# Shaping a minibinder against azurin

Target, azurin: MKILTIFLTVFFSYFPQVWAASCAVEINGSDSMMFDAKEINVGSECTDFALTLTHTGGLPVNIMGHNVVIVKEADFKSVVGAINMSHGVAEGYLSPESPVLAKTALIGGGETTSVTVDAGIFEKGQSYTFFCSFPGHYTMMKGSFSIN

Starting minibinder: SLYEIIMKKAREILSILEEILEERPDDGQLKTFLKEFRYLISIAEANPDSEKILKAVLLYGQVYLAAVIEEIEEENQ

Modelled complex:
Amino acid sequence: MKILTIFLTVFFSYFPQVWAASCAVEINGSDSMMFDAKEINVGSECTDFALTLTHTGGLPVNIMGHNVVIVKEADFKSVVGAINMSHGVAEGYLSPESPVLAKTALIGGGETTSVTVDAGIFEKGQSYTFFCSFPGHYTMMKGSFSIN
Amino acid sequence: SLYEIIMKKAREILSILEEILEERPDDGQLKTFLKEFRYLISIAEANPDSEKILKAVLLYGQVYLAAVIEEIEEENQ
């Protein structure tokens, strides 16, 4: 007697989650001087997006301060080159003349900050950089930003 | 002690970066970094029992020294 084994193939259909690129961007910065993302993507359908930074560490802003600053990639070296202690925490140490497209406040551990950004100032296919402007943090805390 | 180990390493890093600045006196980013690093070293000296502060000050120095060394190596290619 041959037992016919019926192989029941269970199709796990992942409905592709079509994540329309979110109009809410959330990123974390740590006491290890790290962002938890190397890329930020915002959908071209977004009129505005919320940029939210949470500092997951415990160190104060004058020791391990973090923000998120967005610039054109072509402007990154000049913006970083103009960072100075004399510009102060309230400015994220950025020069007021720097061509910054968006920035959050510079925050310390346990804090959260958010800013609403006009997505229309960005162009699809253009290269943008996000980074932390606390002096020297850009060496570790940097990534790409795009409108898709 | 952890304090003595970390602060010895942090001060060695500071000394190396100061020597680099002497060879590169127009490096504005290195000047800005060193000003902040000296301040953070002073904060660590005032908080000898804070492992979090001590480790953060050392990390800050180590990361920037590595970045400066990499920049110098790229210039020499």

All structures and outcomes here are computed predictions, not measurements.

## Where binder helices 2 and 3 meet azurin

Q: Binder I43, on helix 2, rests against target I63. A colleague thinks I43L binds more poorly than the starting design, our first incumbent. Does it?

A: Yes, predicted binding is weaker. Leucine still meets target I63, and binder Y64 gains target P135, so the contacts do not explain the decline.

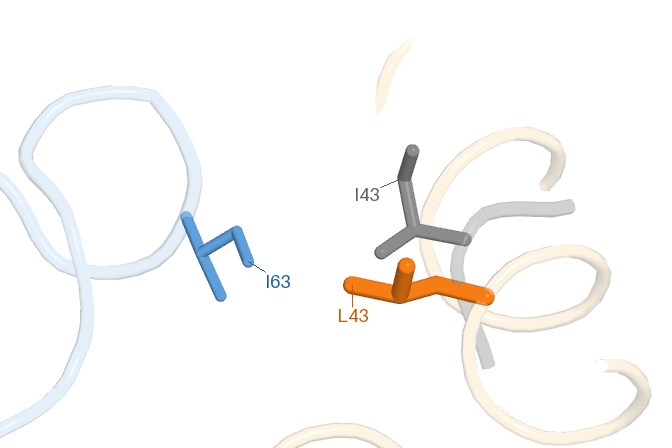
I43L beside target I63, with the old side chain gray, the new one orange and the target blue. Each close-up shows one of several predicted models, with close polar atoms joined by dashes; some don't hold up in repeat predictions, and the text doesn't count them.

Q: Binder K52, on helix 3, only grazes target L59. Could K52M boost affinity?

A: No, predicted affinity falls sharply. Methionine settles against target L59 and binder E36 and Y60 pack against target P135, but binder T32 loses target N84. A long hydrophobic side chain here may shift the fit elsewhere.

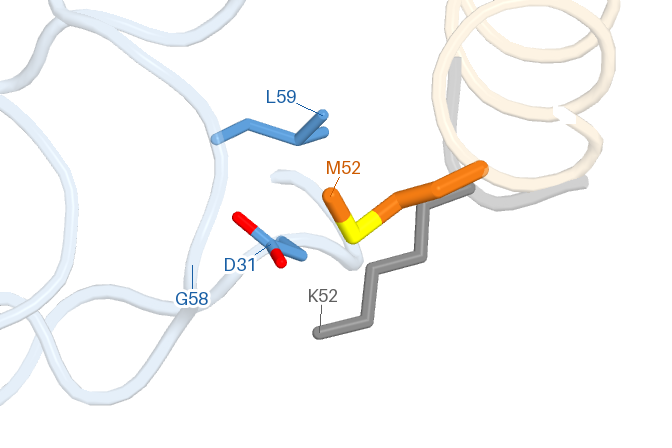
K52M near target D31, G58 and L59.

Q: Would K52Y, replacing the same lysine beside target L59, bind any differently?

A: Yes, it is predicted to bind far more weakly. No reliable bound arrangement emerges, so a poor fit for the bulky ring is only a guess.

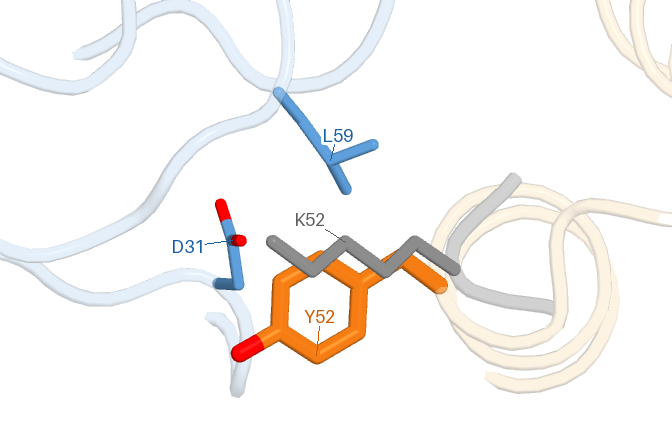
K52Y near target D31 and L59.

Q: Binder Y60, on helix 3, lies against target F134 and H137 and hydrogen-bonds to the backbone of target P135. Would Y60F be worth keeping?

A: No, predicted binding declines. Phenylalanine touches these same residues but cannot make the hydrogen bond, which suggests that the hydroxyl matters.

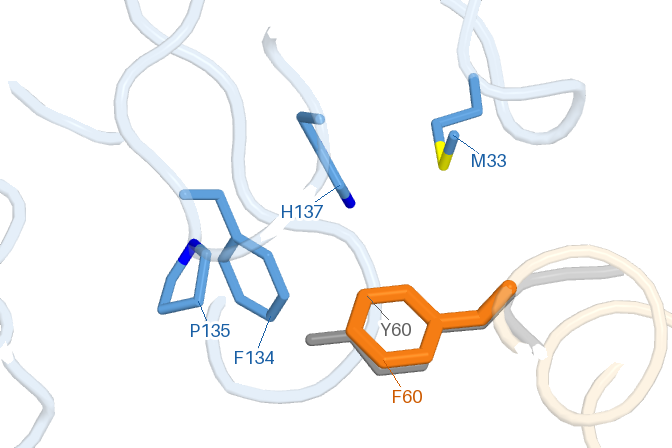
Y60F among target M33, F134, P135 and H137.

Q: Binder A67, farther along helix 3, touches target T139. Is a colleague justified in expecting A67N to bind more poorly?

A: Yes, the prediction agrees. Asparagine retains target T139, and binder Y60 gains target I63. The larger, polar amide may shed water without earning a hydrogen bond in return.

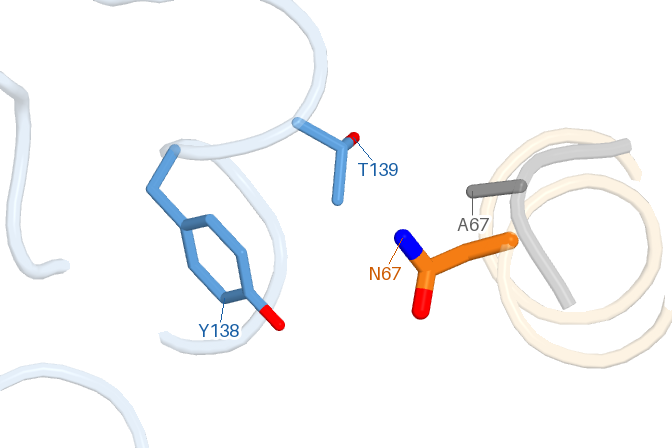
A67N beside target Y138 and T139.

## Around target P135 and Y138

Q: Binder Q29, on helix 2, sits against target V80 and G81. Could Q29E strengthen binding?

A: Yes, predicted binding improves, and this candidate becomes the incumbent. Glutamate keeps those contacts and adds a hydrogen bond to target Y138. Its charged carboxylate is probably a better acceptor for the tyrosine hydroxyl than the neutral amide.

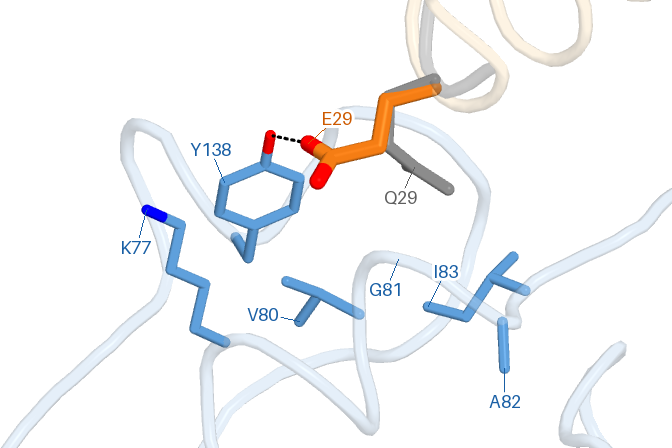
Q29E near target V80, G81, I83 and Y138.

Q: Binder Y60 still meets target F134, H137 and the P135 backbone. Would Y60W bind any differently from the incumbent?

A: Yes, modelled binding is much weaker. Tryptophan keeps the backbone hydrogen bond but trades target F134 and H137 for G136. Binder F33 gains target P135, G136 and Y138, while binder E29 loses target V80 and binder T32 loses its packing and hydrogen bond with target I83. The larger ring seems to displace helix 2.

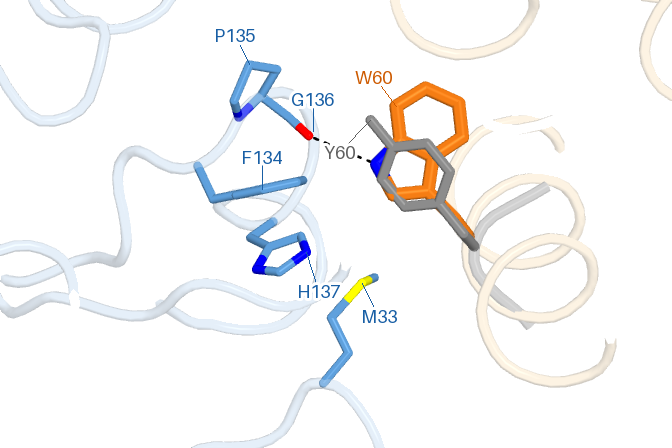
Y60W among target F134, P135, G136 and H137.

Q: Binder F33, on helix 2, brushes target P135 and G136. If adopted, would F33Y earn its place?

A: No, computed binding weakens. Tyrosine presses on target G136, and binder Y60 switches its hydrogen bond from the backbone of target P135 to that of I63. Binder L59 and Y60 gain target M33, but helix 2 loses packing with target V80 and I83. The added hydroxyl may nudge the binder out of position.

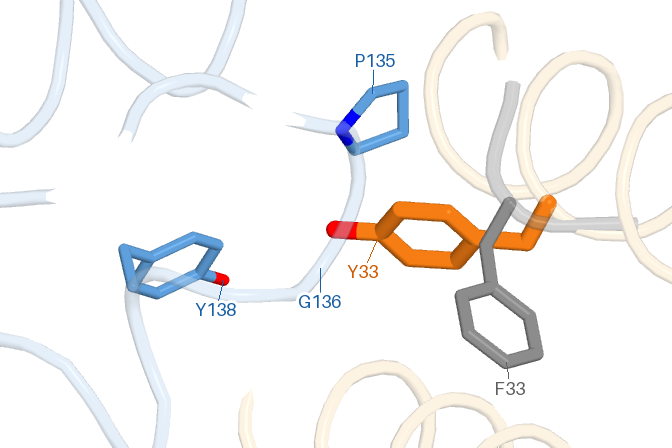
F33Y beside target P135, G136 and Y138.

Q: Binder Y64, on helix 3, covers target G136 and T139. Is it true that Y64F binds more poorly?

A: Yes, according to the prediction. Phenylalanine finds no consistent target contact, and binder E29 loses target V80. The hydroxyl probably helps seat the ring on this partly polar surface.

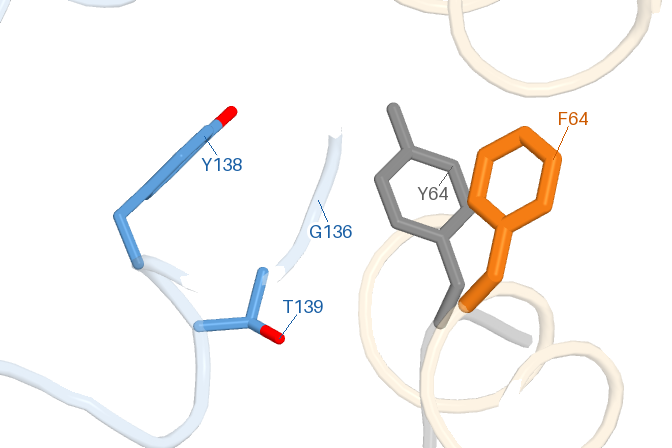
Y64F near target G136, Y138 and T139.

Q: Binder T32, on helix 2, touches target I83, N84 and P135 and hydrogen-bonds to the I83 backbone. Could T32L raise affinity?

A: No, expected affinity drops steeply. Leucine still touches target I83 and P135 but loses N84 and the hydrogen bond. Binder E29, K52 and Y64 also lose target V80, L59 and G136, respectively. The small, polar threonine appears to anchor the wider interface.

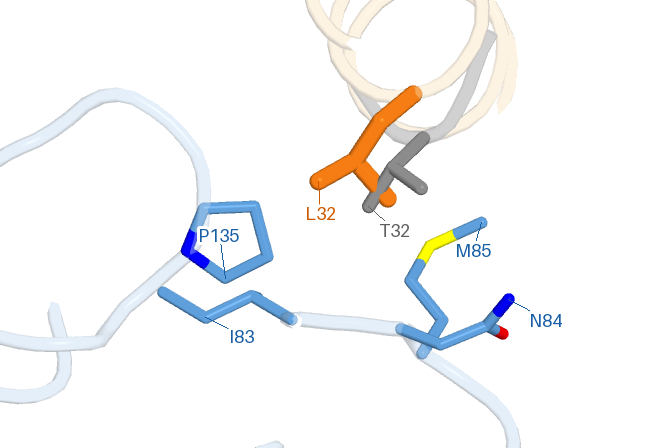
T32L among target I83, N84, M85 and P135.

## Across target L59, F134 and T139

Q: In the incumbent, binder K52 leans on target L59. Would K52A make a difference?

A: Essentially none to predicted binding, so the incumbent stays. Alanine hardly reaches target L59, suggesting that this contact contributes little.

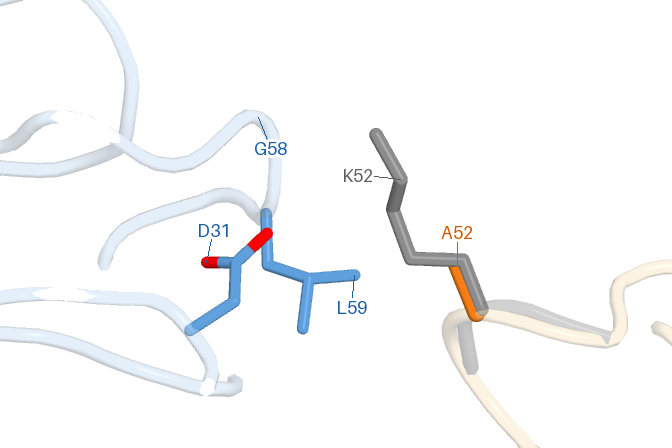
K52A near target D31, G58 and L59.

Q: Binder E36, on helix 2, lies against target M85 and F134. Would E36R be worth adopting?

A: No, predicted binding declines greatly. Arginine keeps that packing and even hydrogen-bonds to target Y93 and the N62 backbone. These bonds may not repay the cost of placing a large charged group against hydrophobic residues.

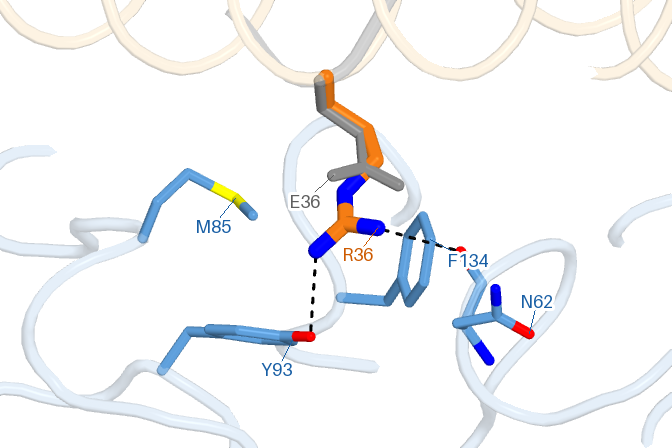
E36R among target N62, M85, Y93 and F134.

Q: Y64P removes the binder ring that covers target G136 and T139. A colleague expects poorer binding. Do you?

A: Predicted binding is indeed far poorer, and the candidate cannot be placed on azurin with confidence. Proline lacks the backbone NH that helices rely on, so it may distort helix 3 as well as forfeit the ring's contacts.

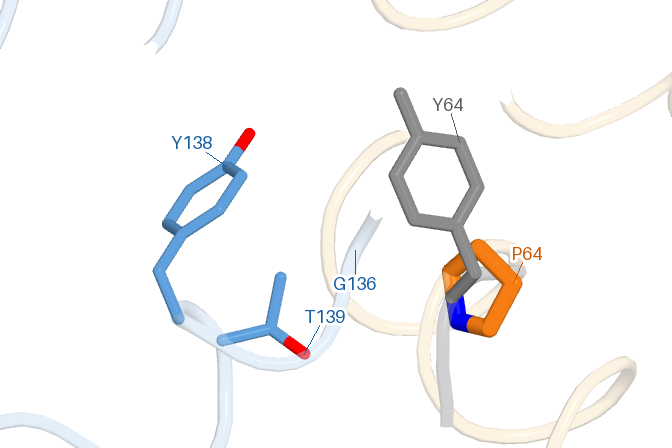
Y64P laid onto the incumbent's pose, near target G136, Y138 and T139.

Q: K52E reverses the charge of the binder lysine touching target L59. Could it boost binding?

A: No, computed binding stays about level, and lysine is retained. Glutamate only skims target L59. With alanine also tolerated, charge seems unimportant here, and the trouble with methionine and tyrosine may be their hydrophobic bulk.

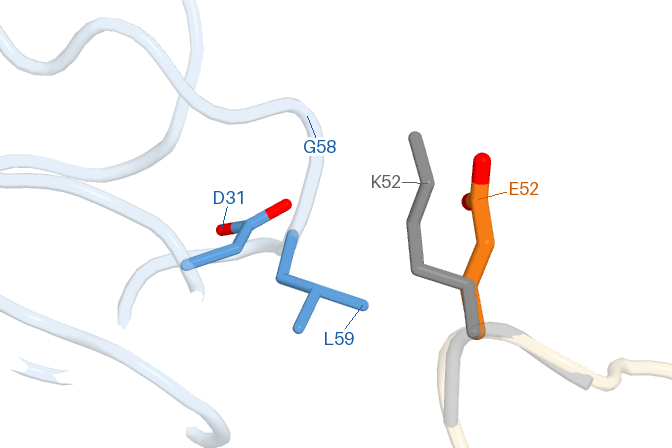
K52E near target D31, G58 and L59.

## From target M140 to M85

Q: Binder V63, on helix 3, contacts target M33 and M140. Would V63A bind any differently?

A: Yes, it is predicted to bind more strongly and becomes the incumbent. Alanine keeps target M140 and gives up M33, while binder E29, F33 and L59 gain packing against target Y138, G136 and M140, respectively. A smaller side chain may let both helices settle closer.

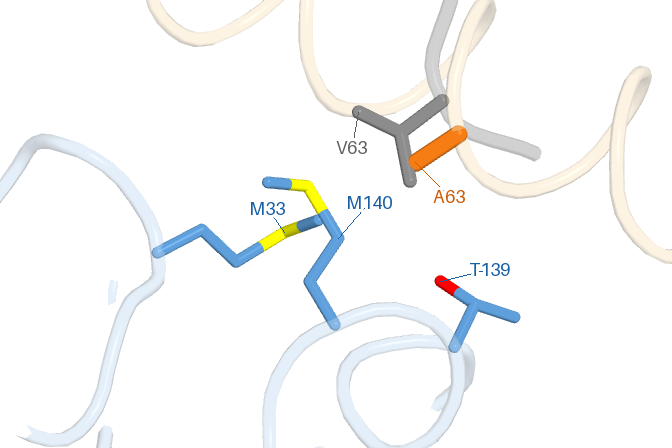
V63A beside target M33, T139 and M140.

Q: Binder E29 now touches target V80 and Y138 and hydrogen-bonds to the latter. Would the reversion E29Q be worth keeping?

A: No, modelled binding falls a long way. Glutamine touches only target G81, and binder F33 loses target G136. This supports the inference that glutamate's bond to target Y138 helps hold helix 2 in place.

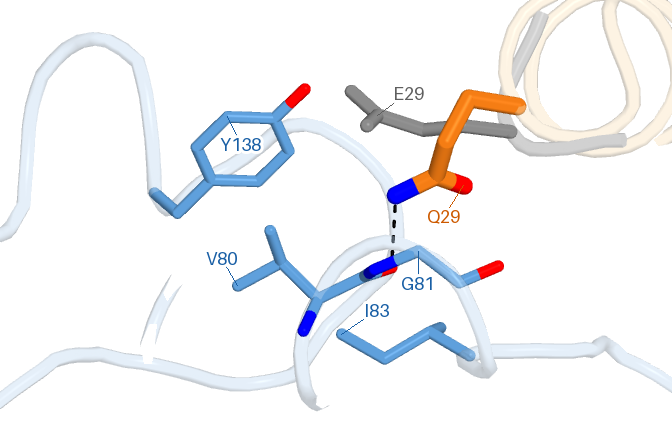
E29Q near target V80, G81, I83 and Y138.

Q: Binder E36 still rests on target M85 and F134. Does E36M bind more poorly, as a colleague suspects?

A: No, predicted binding is stronger, making this candidate the incumbent. Methionine keeps those contacts and adds target Y93 and P135. Flexible and uncharged, it probably suits this largely hydrophobic patch better than glutamate or arginine.

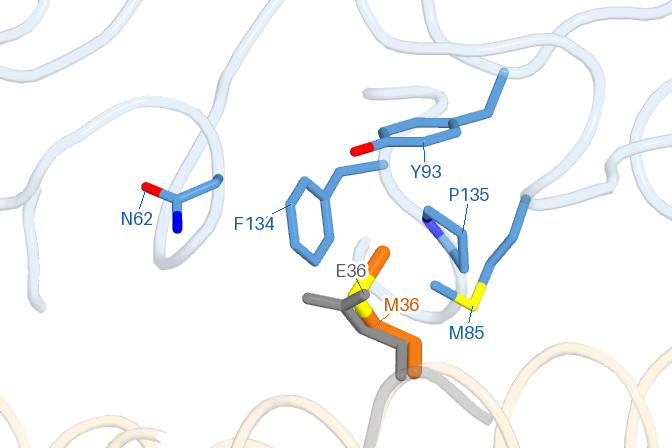
E36M among target M85, Y93, F134 and P135.

Q: Binder K35, on helix 2, scarcely reaches target M85. Could K35D improve affinity?

A: No, predicted affinity is about the same, and the mutation is not kept. Aspartate also just grazes target M85, while binder Y39 gains that residue and binder T32 loses target N84. The position is probably too peripheral for its charge to matter.

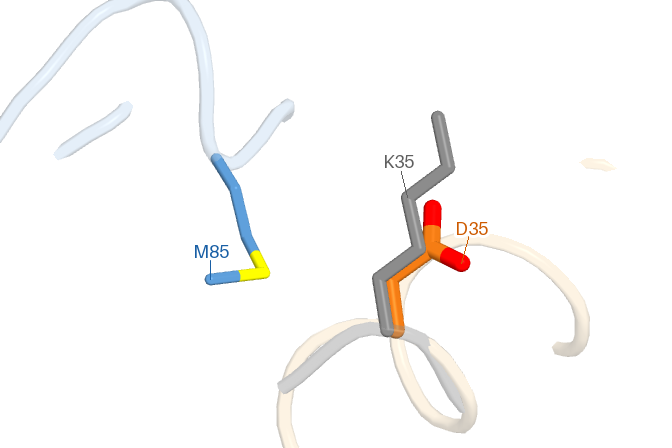
K35D beside target M85.

## The whole interface

The best design carries Q29E+E36M+V63A and is predicted to bind far better than the start, with a confidently modelled interface.

Its sequence: SLYEIIMKKAREILSILEEILEERPDDGELKTFLKMFRYLISIAEANPDSEKILKAVLLYGQAYLAAVIEEIEEENQ

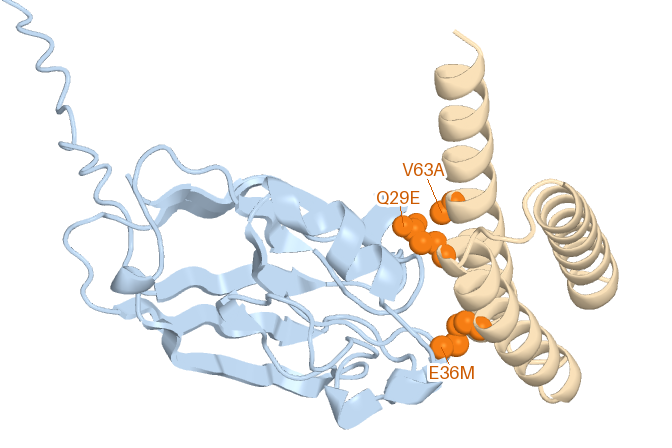
The final complex, with azurin pale blue, the binder pale orange and the side chains of Q29E+E36M+V63A as orange spheres.

On binder helix 2, the predictions favor glutamate at 29 to hydrogen-bond with target Y138, threonine at 32 to bond with the target I83 backbone, and phenylalanine over tyrosine at 33. They favor a flexible hydrophobic methionine at 36, against target M85, Y93, F134 and P135, and isoleucine over leucine at 43. Binder Y39 bonds to target N62, binder L40 and I53 meet target I63, and binder L59 meets target S32, but these positions are untested.

On helix 3, the predictions favor tyrosine at 60, its ring against target F134 and H137 and its hydroxyl on the P135 backbone, and tyrosine at 64, over target G136 and T139. Small alanines suit binder positions 63 and 67.

They disfavor removing either tyrosine's hydroxyl, adding bulk at binder positions 32, 33, 60 or 67, and placing charge at 36, proline at 64 or a large hydrophobic residue at 52. Charge at 35 and 52 appears to matter little.